# Reshaping a Nanobody Against a Sulfolobaceae Aspartic Protease

The surface in question is a patch where a strand edge, a short stretch of helix and an exposed loop meet on a clan AA aspartic protease from Sulfolobaceae. It mixes greasy and aromatic side chains with charged ones and open backbone. The binder is a nanobody, and both chains are numbered sequentially from their first residue, so antibody numbering schemes do not apply.

Target sequence: MNLDLEVEGVTVKFKIDSGFDGECLVSYDIFRSLPGEELEGPPVRLSDGNMYATMMKMVKIKFLGKEIYAICIANSFINKNLIGEKLLERLQIILDYKNLQVKDP
Starting binder sequence: QVQLQESGGGLVQPGGSLRLSCIASGRTSSIYAMGWFRQVPGKERTFVSGIYWDTGDTYYVNSVKGRFTISRDRAKNTVYLQMNSLKPEDTAVYYCAARLRGVGKIYWGQGTQVTVSS

Modelled complex:
């Protein structure tokens, strides 16, 4: 399942991955283009069976007219854009709130 | 589409040094990054260090910063890992890794054993 999100003004196509224990993972090329301070991130295990050291940035994500801040991680050997459960839950809350407002005449 | 051959592993005492080499052959013009992972039996393979092929920018896992140095020779399609101040915790099979532009998978060497013990 894929989801397009606006990350710092650029649309990125993400795969939703419930096995990814984090918010956002982007390919290293996208990560390098993102603004903000590059910080040491947490280690991550991916479905390929490898553990990766990561770098991270706090980024602004726009979804359904709302702006939220999320942590995106990267490593030069990872060429994937993933949304994990933690960010998906936050996005679902925004979607649910928007639907409630549409229902109010 | 690339083949990777590691060399330089061996047995060394704590505090000692080793230098690993990895030569790439095949479709080397597309190399995007090269680097090293390591694996202890029964555990996951873990990232150690990487180098961005065009810029030479380097990355290290925290446990090796200041002790290990990754470098490359682009003309020889070779990456090196200078390992100093070795500790027993560094004992592992070290795998050379490469990522090619436009390819999602990682290419692996066969691995070279590094053993740090007194």
């Amino acid at each position: 399942m894929n989801l397009d999100l606006e990350v710092e003004g650029v649309t990125v196509k993400f795969k939703i991955d419930s096995g990814f224990d984090g918010e956002c993972l982007v390919s290293y090329d996208i990560f390098r283009s993102l603004p903000g301070e590059e910080l040491e991130g947490p280690p991550v295990r991916l479905s390929d069976g490898n553990m990766y050291a990561t770098m991270m940035k706090m980024v602004k994500i726009k979804f359904l007219g709302k702006e939220i801040y999320a942590i995106c991680i990267a490593n030069s050997f990872i060429n994937k854009n993933l949304i994990g459960e933690k960010l998906l839950e936050r996005l679902q809350i925004i979607l649910d709130y928007k639907n409630l407002q549409v229902k109010d005449p | 589409q690339v083949q990777l051959q590691e060399s330089g592993g061996g047995l060394v005492q704590p505090g000692g040094s080793l230098r690993l080499s990895c030569i790439a052959s095949g479709r080397t013009s597309s190399i995007y990054a090269m680097g090293w992972f390591r694996q202890v039996p029964g555990k996951e393979r873990t990232f150690v260090s990487g180098i961005y092929w065009d810029t030479g920018d380097t990355y290290y896992v925290n446990s090796v910063k200041g002790r290990f140095t990754i470098s490359r020779d682009r003309a020889k399609n070779t990456v090196y890992l200078q390992m100093n101040s070795l500790k027993p915790e560094d004992t592992a099979v070290y795998y050379c890794a490469a990522r090619l532009r436009g390819v999602g998978k990682i290419y692996w060497g066969q691995g070279t054993q590094v053993t740090v013990s007194s």

On the target, the strand residues R45, N50, M51 and Y52 faced the binder's framework. There, binder E44 formed a salt bridge with target R45, while binder R45 and F47 paired backbone to backbone with target M51. Binder Y32 and Y59 reached the helix at target D29 and Y28. Binder R99, in CDR3, held the loop around target S76, F77, I78 and N79.

Every structure and every effect on binding described here was computed, read from a structure prediction model's own scoring of the interface; nothing was measured. Each variant was compared with the parent, meaning the best design so far.

## 1. A33F + Y52K

Binder A33, in CDR1, made only slight contact with target S76 and F77. Binder Y52, in CDR2, lay against target Y28. The edits put a large aromatic ring at 33 and a charged, flexible chain at 52.

Honestly, the A33F + Y52K variant looked like a large step backward in predicted binding, and the parent was kept. The model settled on no reliable pose, so there were no new contacts to read. Phenylalanine is much bulkier than alanine, and may have crowded a close-fitting spot.

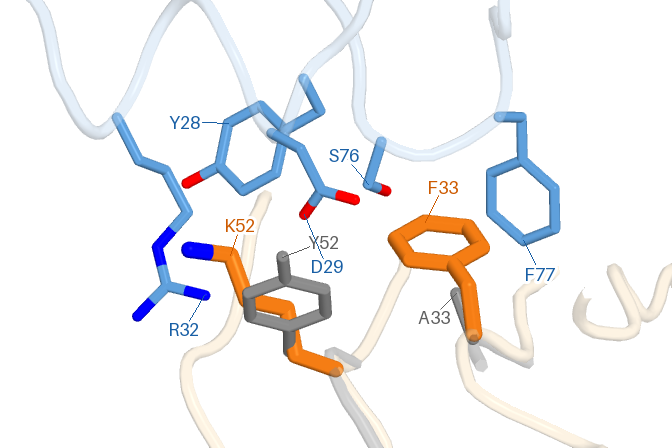
The Y52K and A33F edits laid onto the parent's pose, with old side chains in gray, new ones in orange and target residues Y28, D29, R32, S76 and F77 in blue. Here and below, any dashes link polar atoms that lie close in one sampled model; the text counts only contacts that most of the models share.

## 2. D57L + R99K

Binder D57, in CDR2, had no steady contact with the target. Binder R99 hydrogen-bonded to the backbone of target S76 and I78 and packed against F77 and N79. Lysine at 99 kept the positive charge.

D57L + R99K in the binder, when compared with the parent, produced much looser predicted binding, so neither edit was carried forward. Again the model gave no trustworthy pose. Since lysine is charged like arginine but has fewer hydrogen-bonding groups, charge alone was probably not enough at 99.

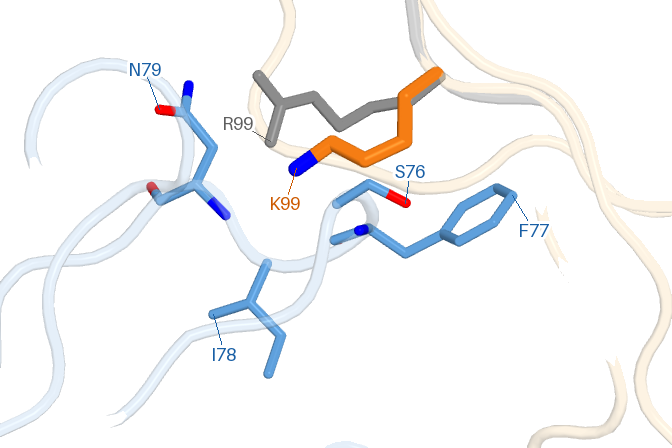
The R99K edit laid onto the parent's pose, near target S76, F77, I78 and N79.

## 3. Y59H + R101S

Binder Y59, in CDR2, hydrogen-bonded to target Y28 and packed against Y28 and M55. Binder R101, in CDR3, touched nothing steadily. The edits placed a smaller ring at 59 and a short polar residue at 101.

One would expect the Y59H + R101S variant, compared with the parent, to bind the target more tightly, and it became the new parent. H59 gave up Y28 and packed against target A53, T54 and M55, while S101 still made no steady contact. The smaller histidine may have suited that neighboring patch, but the contacts do not show how much either edit contributed.

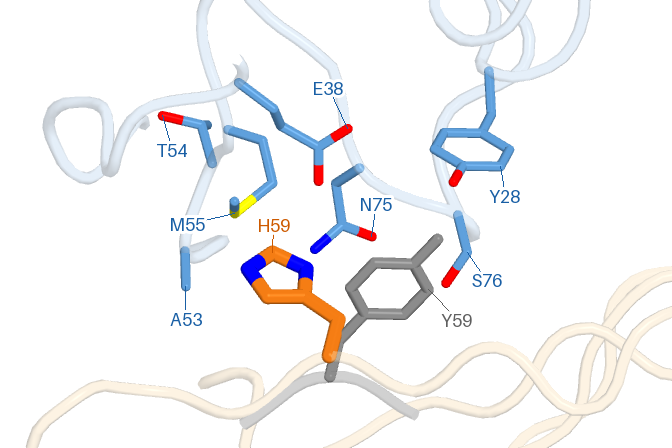
The Y59H edit, with target Y28, E38, A53, T54, M55, N75 and S76 drawn.

## 4. Y32K + G35I

Binder Y32 hydrogen-bonded to target D29, both to its side chain and to its backbone, and packed against it. Binder G35, also in CDR1, only grazed target F77. Lysine brought a positive charge toward an aspartate, and isoleucine brought bulk where there had been no side chain.

Entry for the Y32K + G35I variant of this binder. Predicted verdict: severely impaired binder, parent unchanged. No dependable pose emerged. Opposite charges attract, yet that did not rescue the variant; the loss of tyrosine's aromatic ring may have cost more.

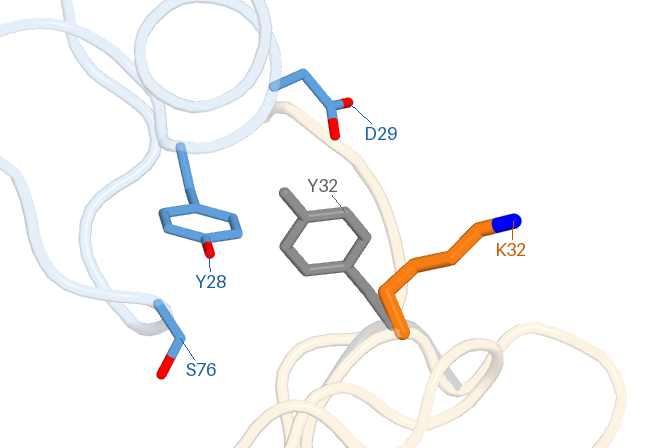
The Y32K edit laid onto the parent's pose, near target Y28, D29 and S76.

## 5. Y52L + I106A

Binder Y52 packed against target Y28 and S76, and binder I106, in CDR3, against target F77. Both edits kept the side chains nonpolar but made them smaller or removed the ring.

Against the target, the Y52L + I106A variant was predicted to perform worse than the parent, which stayed in place. L52 still packed against Y28 but lost S76, and A106 had no steady contact. Alanine offers less greasy surface than isoleucine, which probably explains the lost contact with F77.

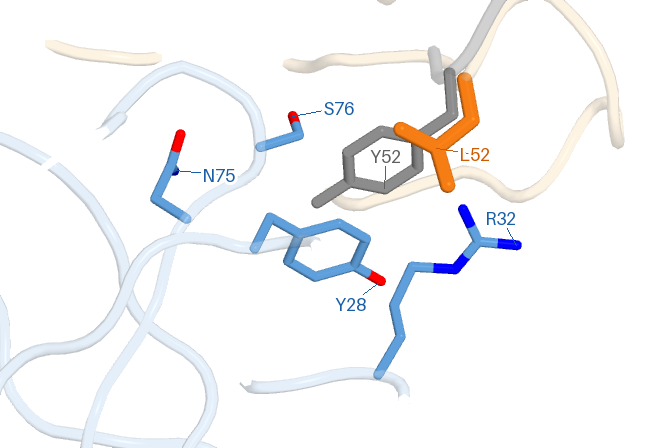
The Y52L edit, with target Y28, R32, N75 and S76 drawn.

## 6. V103E + G104S

Binder V103 and G104 sat side by side in CDR3, neither in steady contact with the target. The edits introduced an acid at 103 and a small hydroxyl group at 104.

Per the model, binding after V103E + G104S, relative to the parent, moved upward, and both edits were carried forward. E103 now hydrogen-bonded to target N79 through its own backbone, and the S104 side chain hydrogen-bonded to N79's backbone. Serine has a polar group that glycine lacks, a likely source of the second bond; nothing showed the glutamate's charge at work.

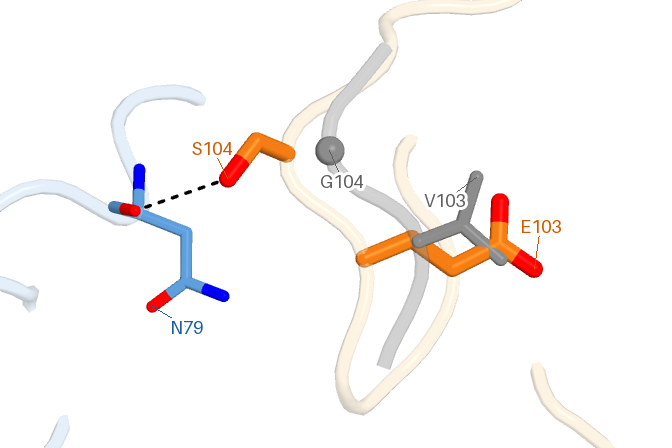
The G104S and V103E edits beside target N79.

## 7. G35D + Y52I

Binder G35 still only brushed target F77, and binder Y52 packed against target Y28. The edits put a negative charge at 35 and a branched, ringless side chain at 52.

Honestly, the G35D + Y52I variant looked like a big step backward in the prediction, and the parent stood. The model could not place it with confidence. Glycine has no side chain, so any replacement adds bulk at 35, which may have been the trouble.

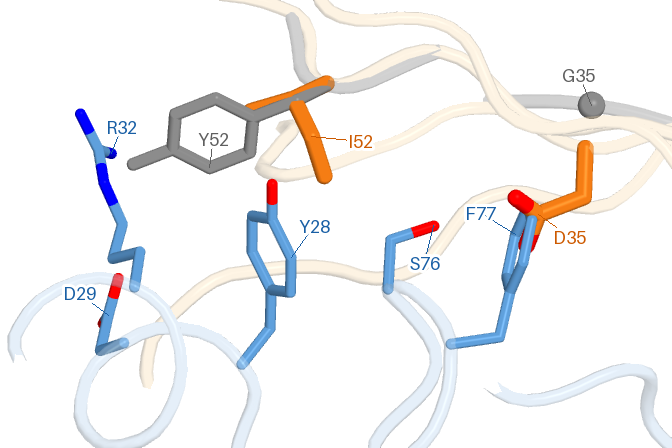
The Y52I and G35D edits laid onto the parent's pose, near target Y28, D29, R32, S76 and F77.

## 8. G50Y + R99K

Binder G50, in CDR2, lightly touched target S76 and F77. Binder R99 hydrogen-bonded to the backbone of S76 and packed against F77 and N79. This variant paired a large ring at 50 with lysine at 99.

G50Y + R99K in the binder, when compared with the parent, produced far looser modelled binding, and both edits were dropped. No firm pose was found. Tyrosine is far larger than glycine and may not have fitted so near the loop, though R99K could equally have driven the loss.

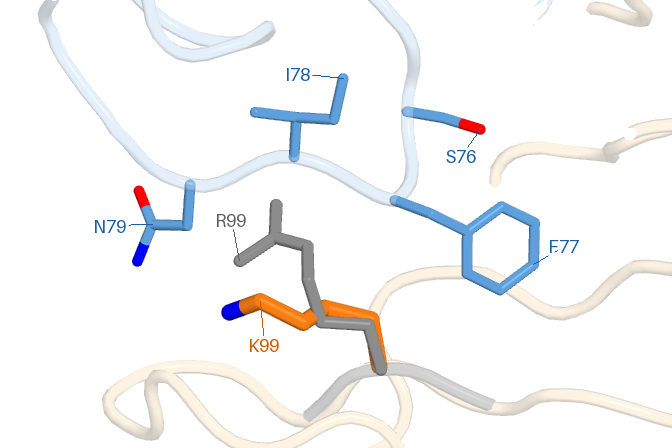
The R99K edit laid onto the parent's pose, near target S76, F77, I78 and N79.

## 9. R99K + S104N

Binder R99 held the same contacts with target S76, F77 and N79. The binder S104 side chain hydrogen-bonded to the backbone of N79. Both replacements could, in principle, still form hydrogen bonds.

One would expect the R99K + S104N variant, compared with the parent, to bind the target much more weakly, so the parent remained. K99 packed against F77 only, N104 made slight contact with target N79 and K80, and E103 lost its backbone bond to N79. Lysine's simpler head group probably could not stand in for arginine's.

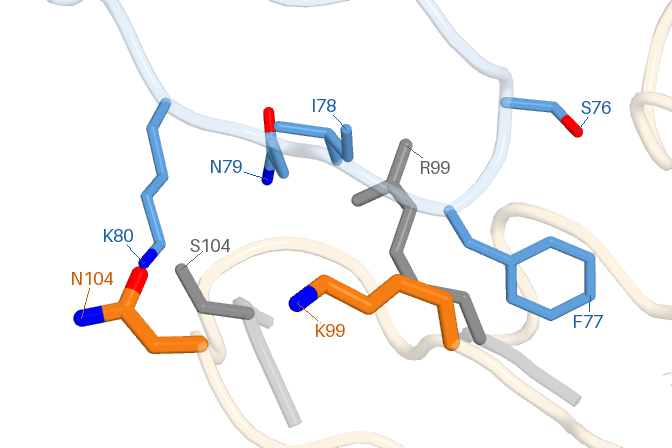
The R99K and S104N edits, with target S76, F77, I78, N79 and K80 drawn.

## 10. D54S + H59L

Binder D54, in CDR2, made no steady contact. Binder H59 packed against target A53, T54 and M55. The edits removed a charge at 54 and replaced a polar ring with a greasy chain at 59.

Entry for the D54S + H59L variant of this binder. Predicted verdict: improved binder, and the new parent. L59 kept the same three neighbors, and S54 still touched nothing steadily. Elsewhere, binder A33 now packed against target F77 and F37 against N50, while V61 lost A53 and N62 lost its packing on E40. Leucine is more hydrophobic than histidine, a plausible match for A53 and M55, but D54S may also have helped.

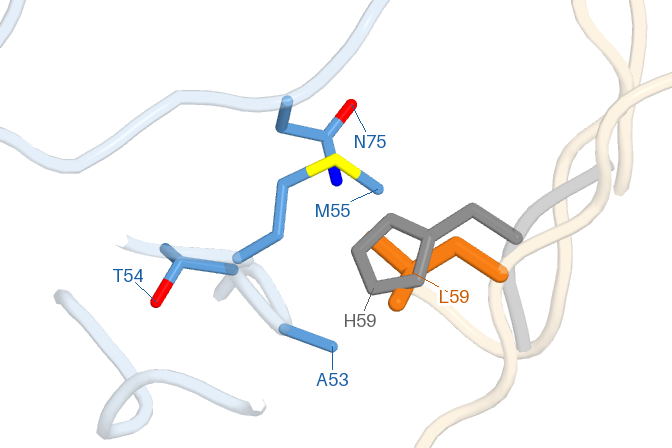
The H59L edit, with target A53, T54, M55 and N75 drawn.

## 11. A97V + R99L

Binder A97, in CDR3, packed against target F77. Binder R99 bonded to the backbone of S76 and packed against F77 and N79. The edits slightly enlarged 97 and removed the charge at 99.

Against the target, the A97V + R99L variant was predicted to perform far worse than the parent, which was retained. The binder settled in a different pose, with L99 against target M58 and I71 and V97 in no steady contact. Leucine's side chain cannot form hydrogen bonds, so the hold on S76 could not be kept.

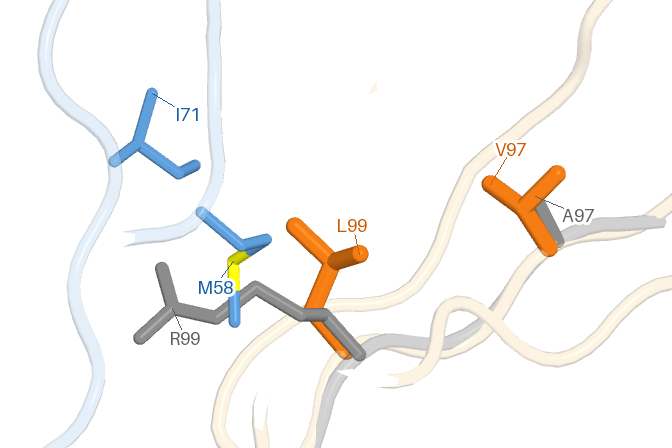
The R99L and A97V edits in the new pose, with the old binder laid onto it and target M58 and I71 drawn.

## 12. A97Y + S104Q

Binder A97 packed against target F77, and the S104 side chain hydrogen-bonded to the backbone of target N79. The edits put a large ring at 97 and a longer polar chain at 104.

Per the model, binding after A97Y + S104Q, relative to the parent, moved sharply downward, and neither edit was kept. The prediction yielded no reliable pose. Tyrosine is much larger than alanine and may have been too big for the space facing F77.

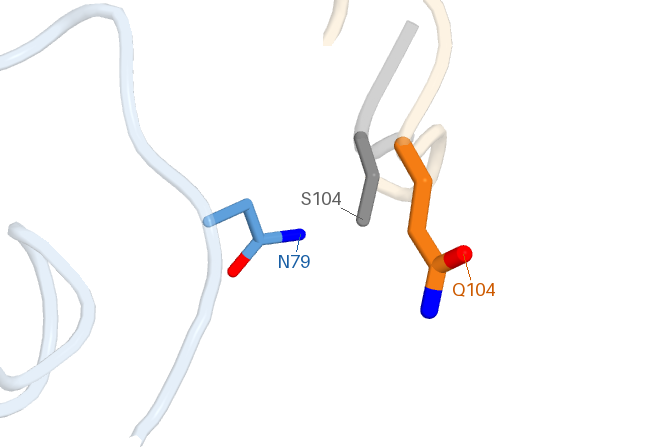
The S104Q edit laid onto the parent's pose, beside target N79.

## 13. Y32P + L59P

Binder Y32 packed against target Y28 and D29 and hydrogen-bonded to D29's side chain and backbone. Binder L59 packed against target A53, T54 and M55. Both edits introduced proline, which is rigid and has no polar side-chain group.

Honestly, the Y32P + L59P variant looked like a major step backward in predicted binding, leaving the parent in place. P32 had no steady contact, and P59 only skimmed target S76. Binder A33 also lost F77, F37 lost N50, and Y52 lost a hydrogen bond to target R32. Proline could not replace tyrosine's hydrogen bonds, a likely part of the loss.

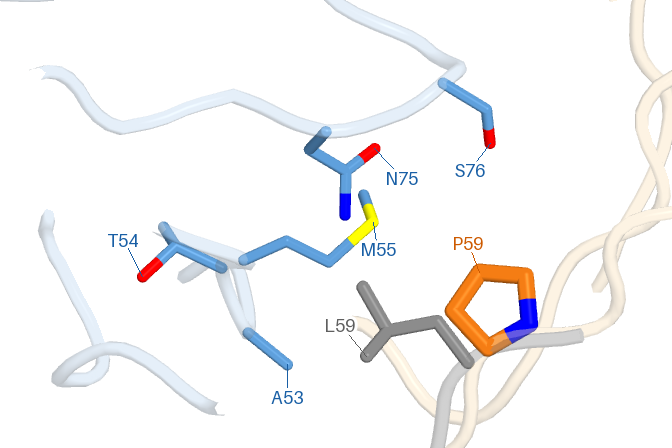
The L59P edit, with target A53, T54, M55, N75 and S76 drawn.

## 14. Y32D + G35Y

Binder Y32 held target Y28 and D29 as before, and binder G35 barely met target F77. The edits set an acid at 32 and a large ring at 35.

Y32D + G35Y in the binder, when compared with the parent, produced much looser computed binding, and the parent carried on. No pose could be trusted. An aspartate near target D29 would bring like charges together, and it also lacks tyrosine's ring.

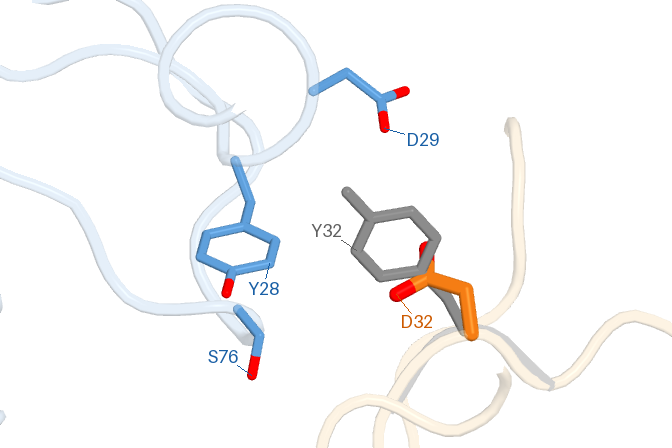
The Y32D edit laid onto the parent's pose, near target Y28, D29 and S76.

## 15. A98G + I106F

Binder A98, in CDR3, made faint contact with target F77, and binder I106 packed against target Y52 and F77. The edits trimmed 98 to glycine and put an aromatic ring at 106.

One would expect the A98G + I106F variant, compared with the parent, to bind the target far more weakly, so it was set aside. The model offered no confident placement. Phenylalanine is bulkier than isoleucine and may have overfilled the space, though glycine's added flexibility at 98 could also have mattered.

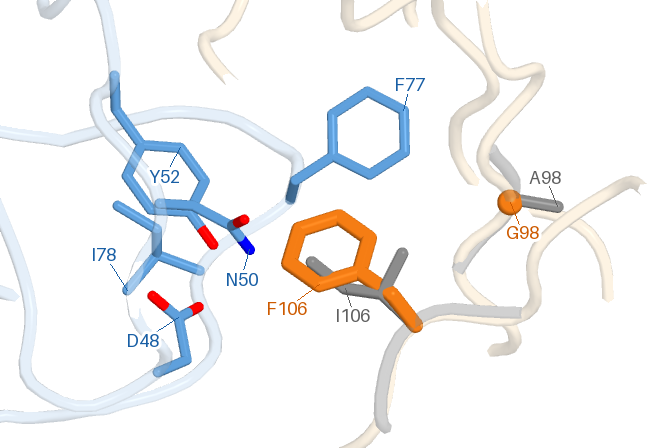
The I106F and A98G edits laid onto the parent's pose, near target D48, N50, Y52, F77 and I78.

## 16. A33T + R99S

Binder A33 packed against target S76 and F77, and binder R99 kept its contacts with S76, F77 and N79. The edits added a hydroxyl group at 33 and cut 99 down to a short polar residue.

Entry for the A33T + R99S variant of this binder. Predicted verdict: severely impaired binder, parent unchanged. T33 hydrogen-bonded to the backbone of S76 but lost F77, and S99 had only faint contact with S76 and F77. Binder Y52 swapped target R32 for S76, and L59 swapped A53 for N75. Serine is short and uncharged, so it probably could not cover what arginine had held.

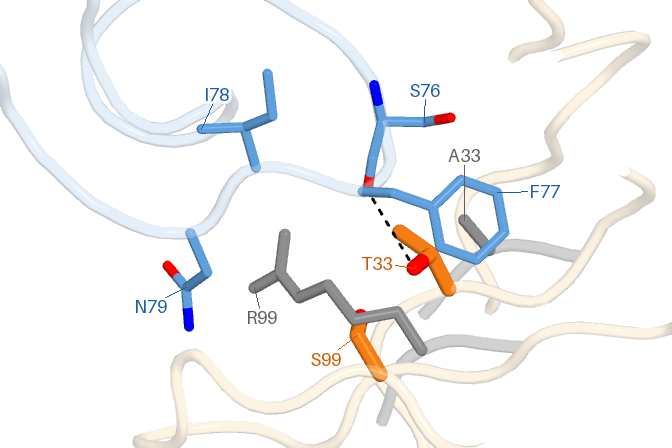
The R99S and A33T edits, with target S76, F77, I78 and N79 drawn.

## What this target wants from a binder

The best design was the D54S + H59L variant, which also carried R101S, V103E and G104S. It was predicted to bind far better than the starting nanobody.

Final binder sequence: QVQLQESGGGLVQPGGSLRLSCIASGRTSSIYAMGWFRQVPGKERTFVSGIYWSTGDTLYVNSVKGRFTISRDRAKNTVYLQMNSLKPEDTAVYYCAARLSGESKIYWGQGTQVTVSS

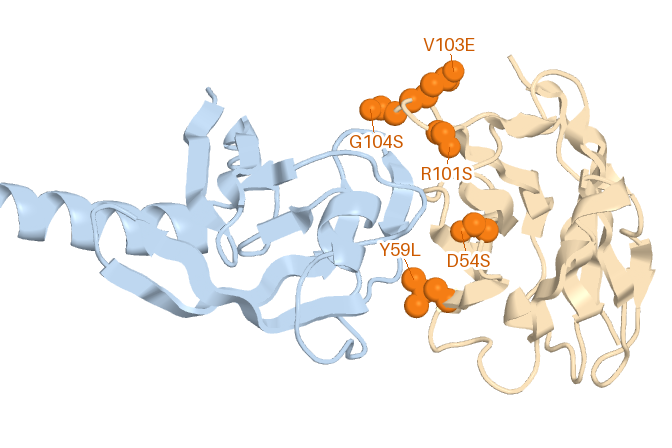
The whole final complex, with the target in pale blue, the binder in pale orange and the side chains that differ from the start as orange spheres.

The predictions favored arginine at binder 99, facing the target's S76 to N79 loop. Lysine, leucine and serine all went with large losses there, always alongside a second edit. They also favored tyrosine at 32, against target Y28 and D29: lysine, proline and aspartate each coincided with large losses. Tyrosine at 52 outlasted lysine, leucine and isoleucine, again only in paired tests.

Position 59 favored a side chain that packs against target A53, T54 and M55. Histidine and then leucine came with gains, and proline with a loss. At 104, serine's small polar side chain suited the backbone of target N79, whereas asparagine and glutamine appeared in weaker variants. Isoleucine at 106 seemed the right size for F77, since both alanine and phenylalanine came with losses.

Small residues were favored at 33, 35, 50 and 97, where every larger replacement tried came with a large predicted loss. The framework contacts of binder E44, R45 and F47 with the target strand were never edited, so they are best preserved until tested. Because every variant combined two edits, these lessons are leanings, and single edits would be the way to sharpen them.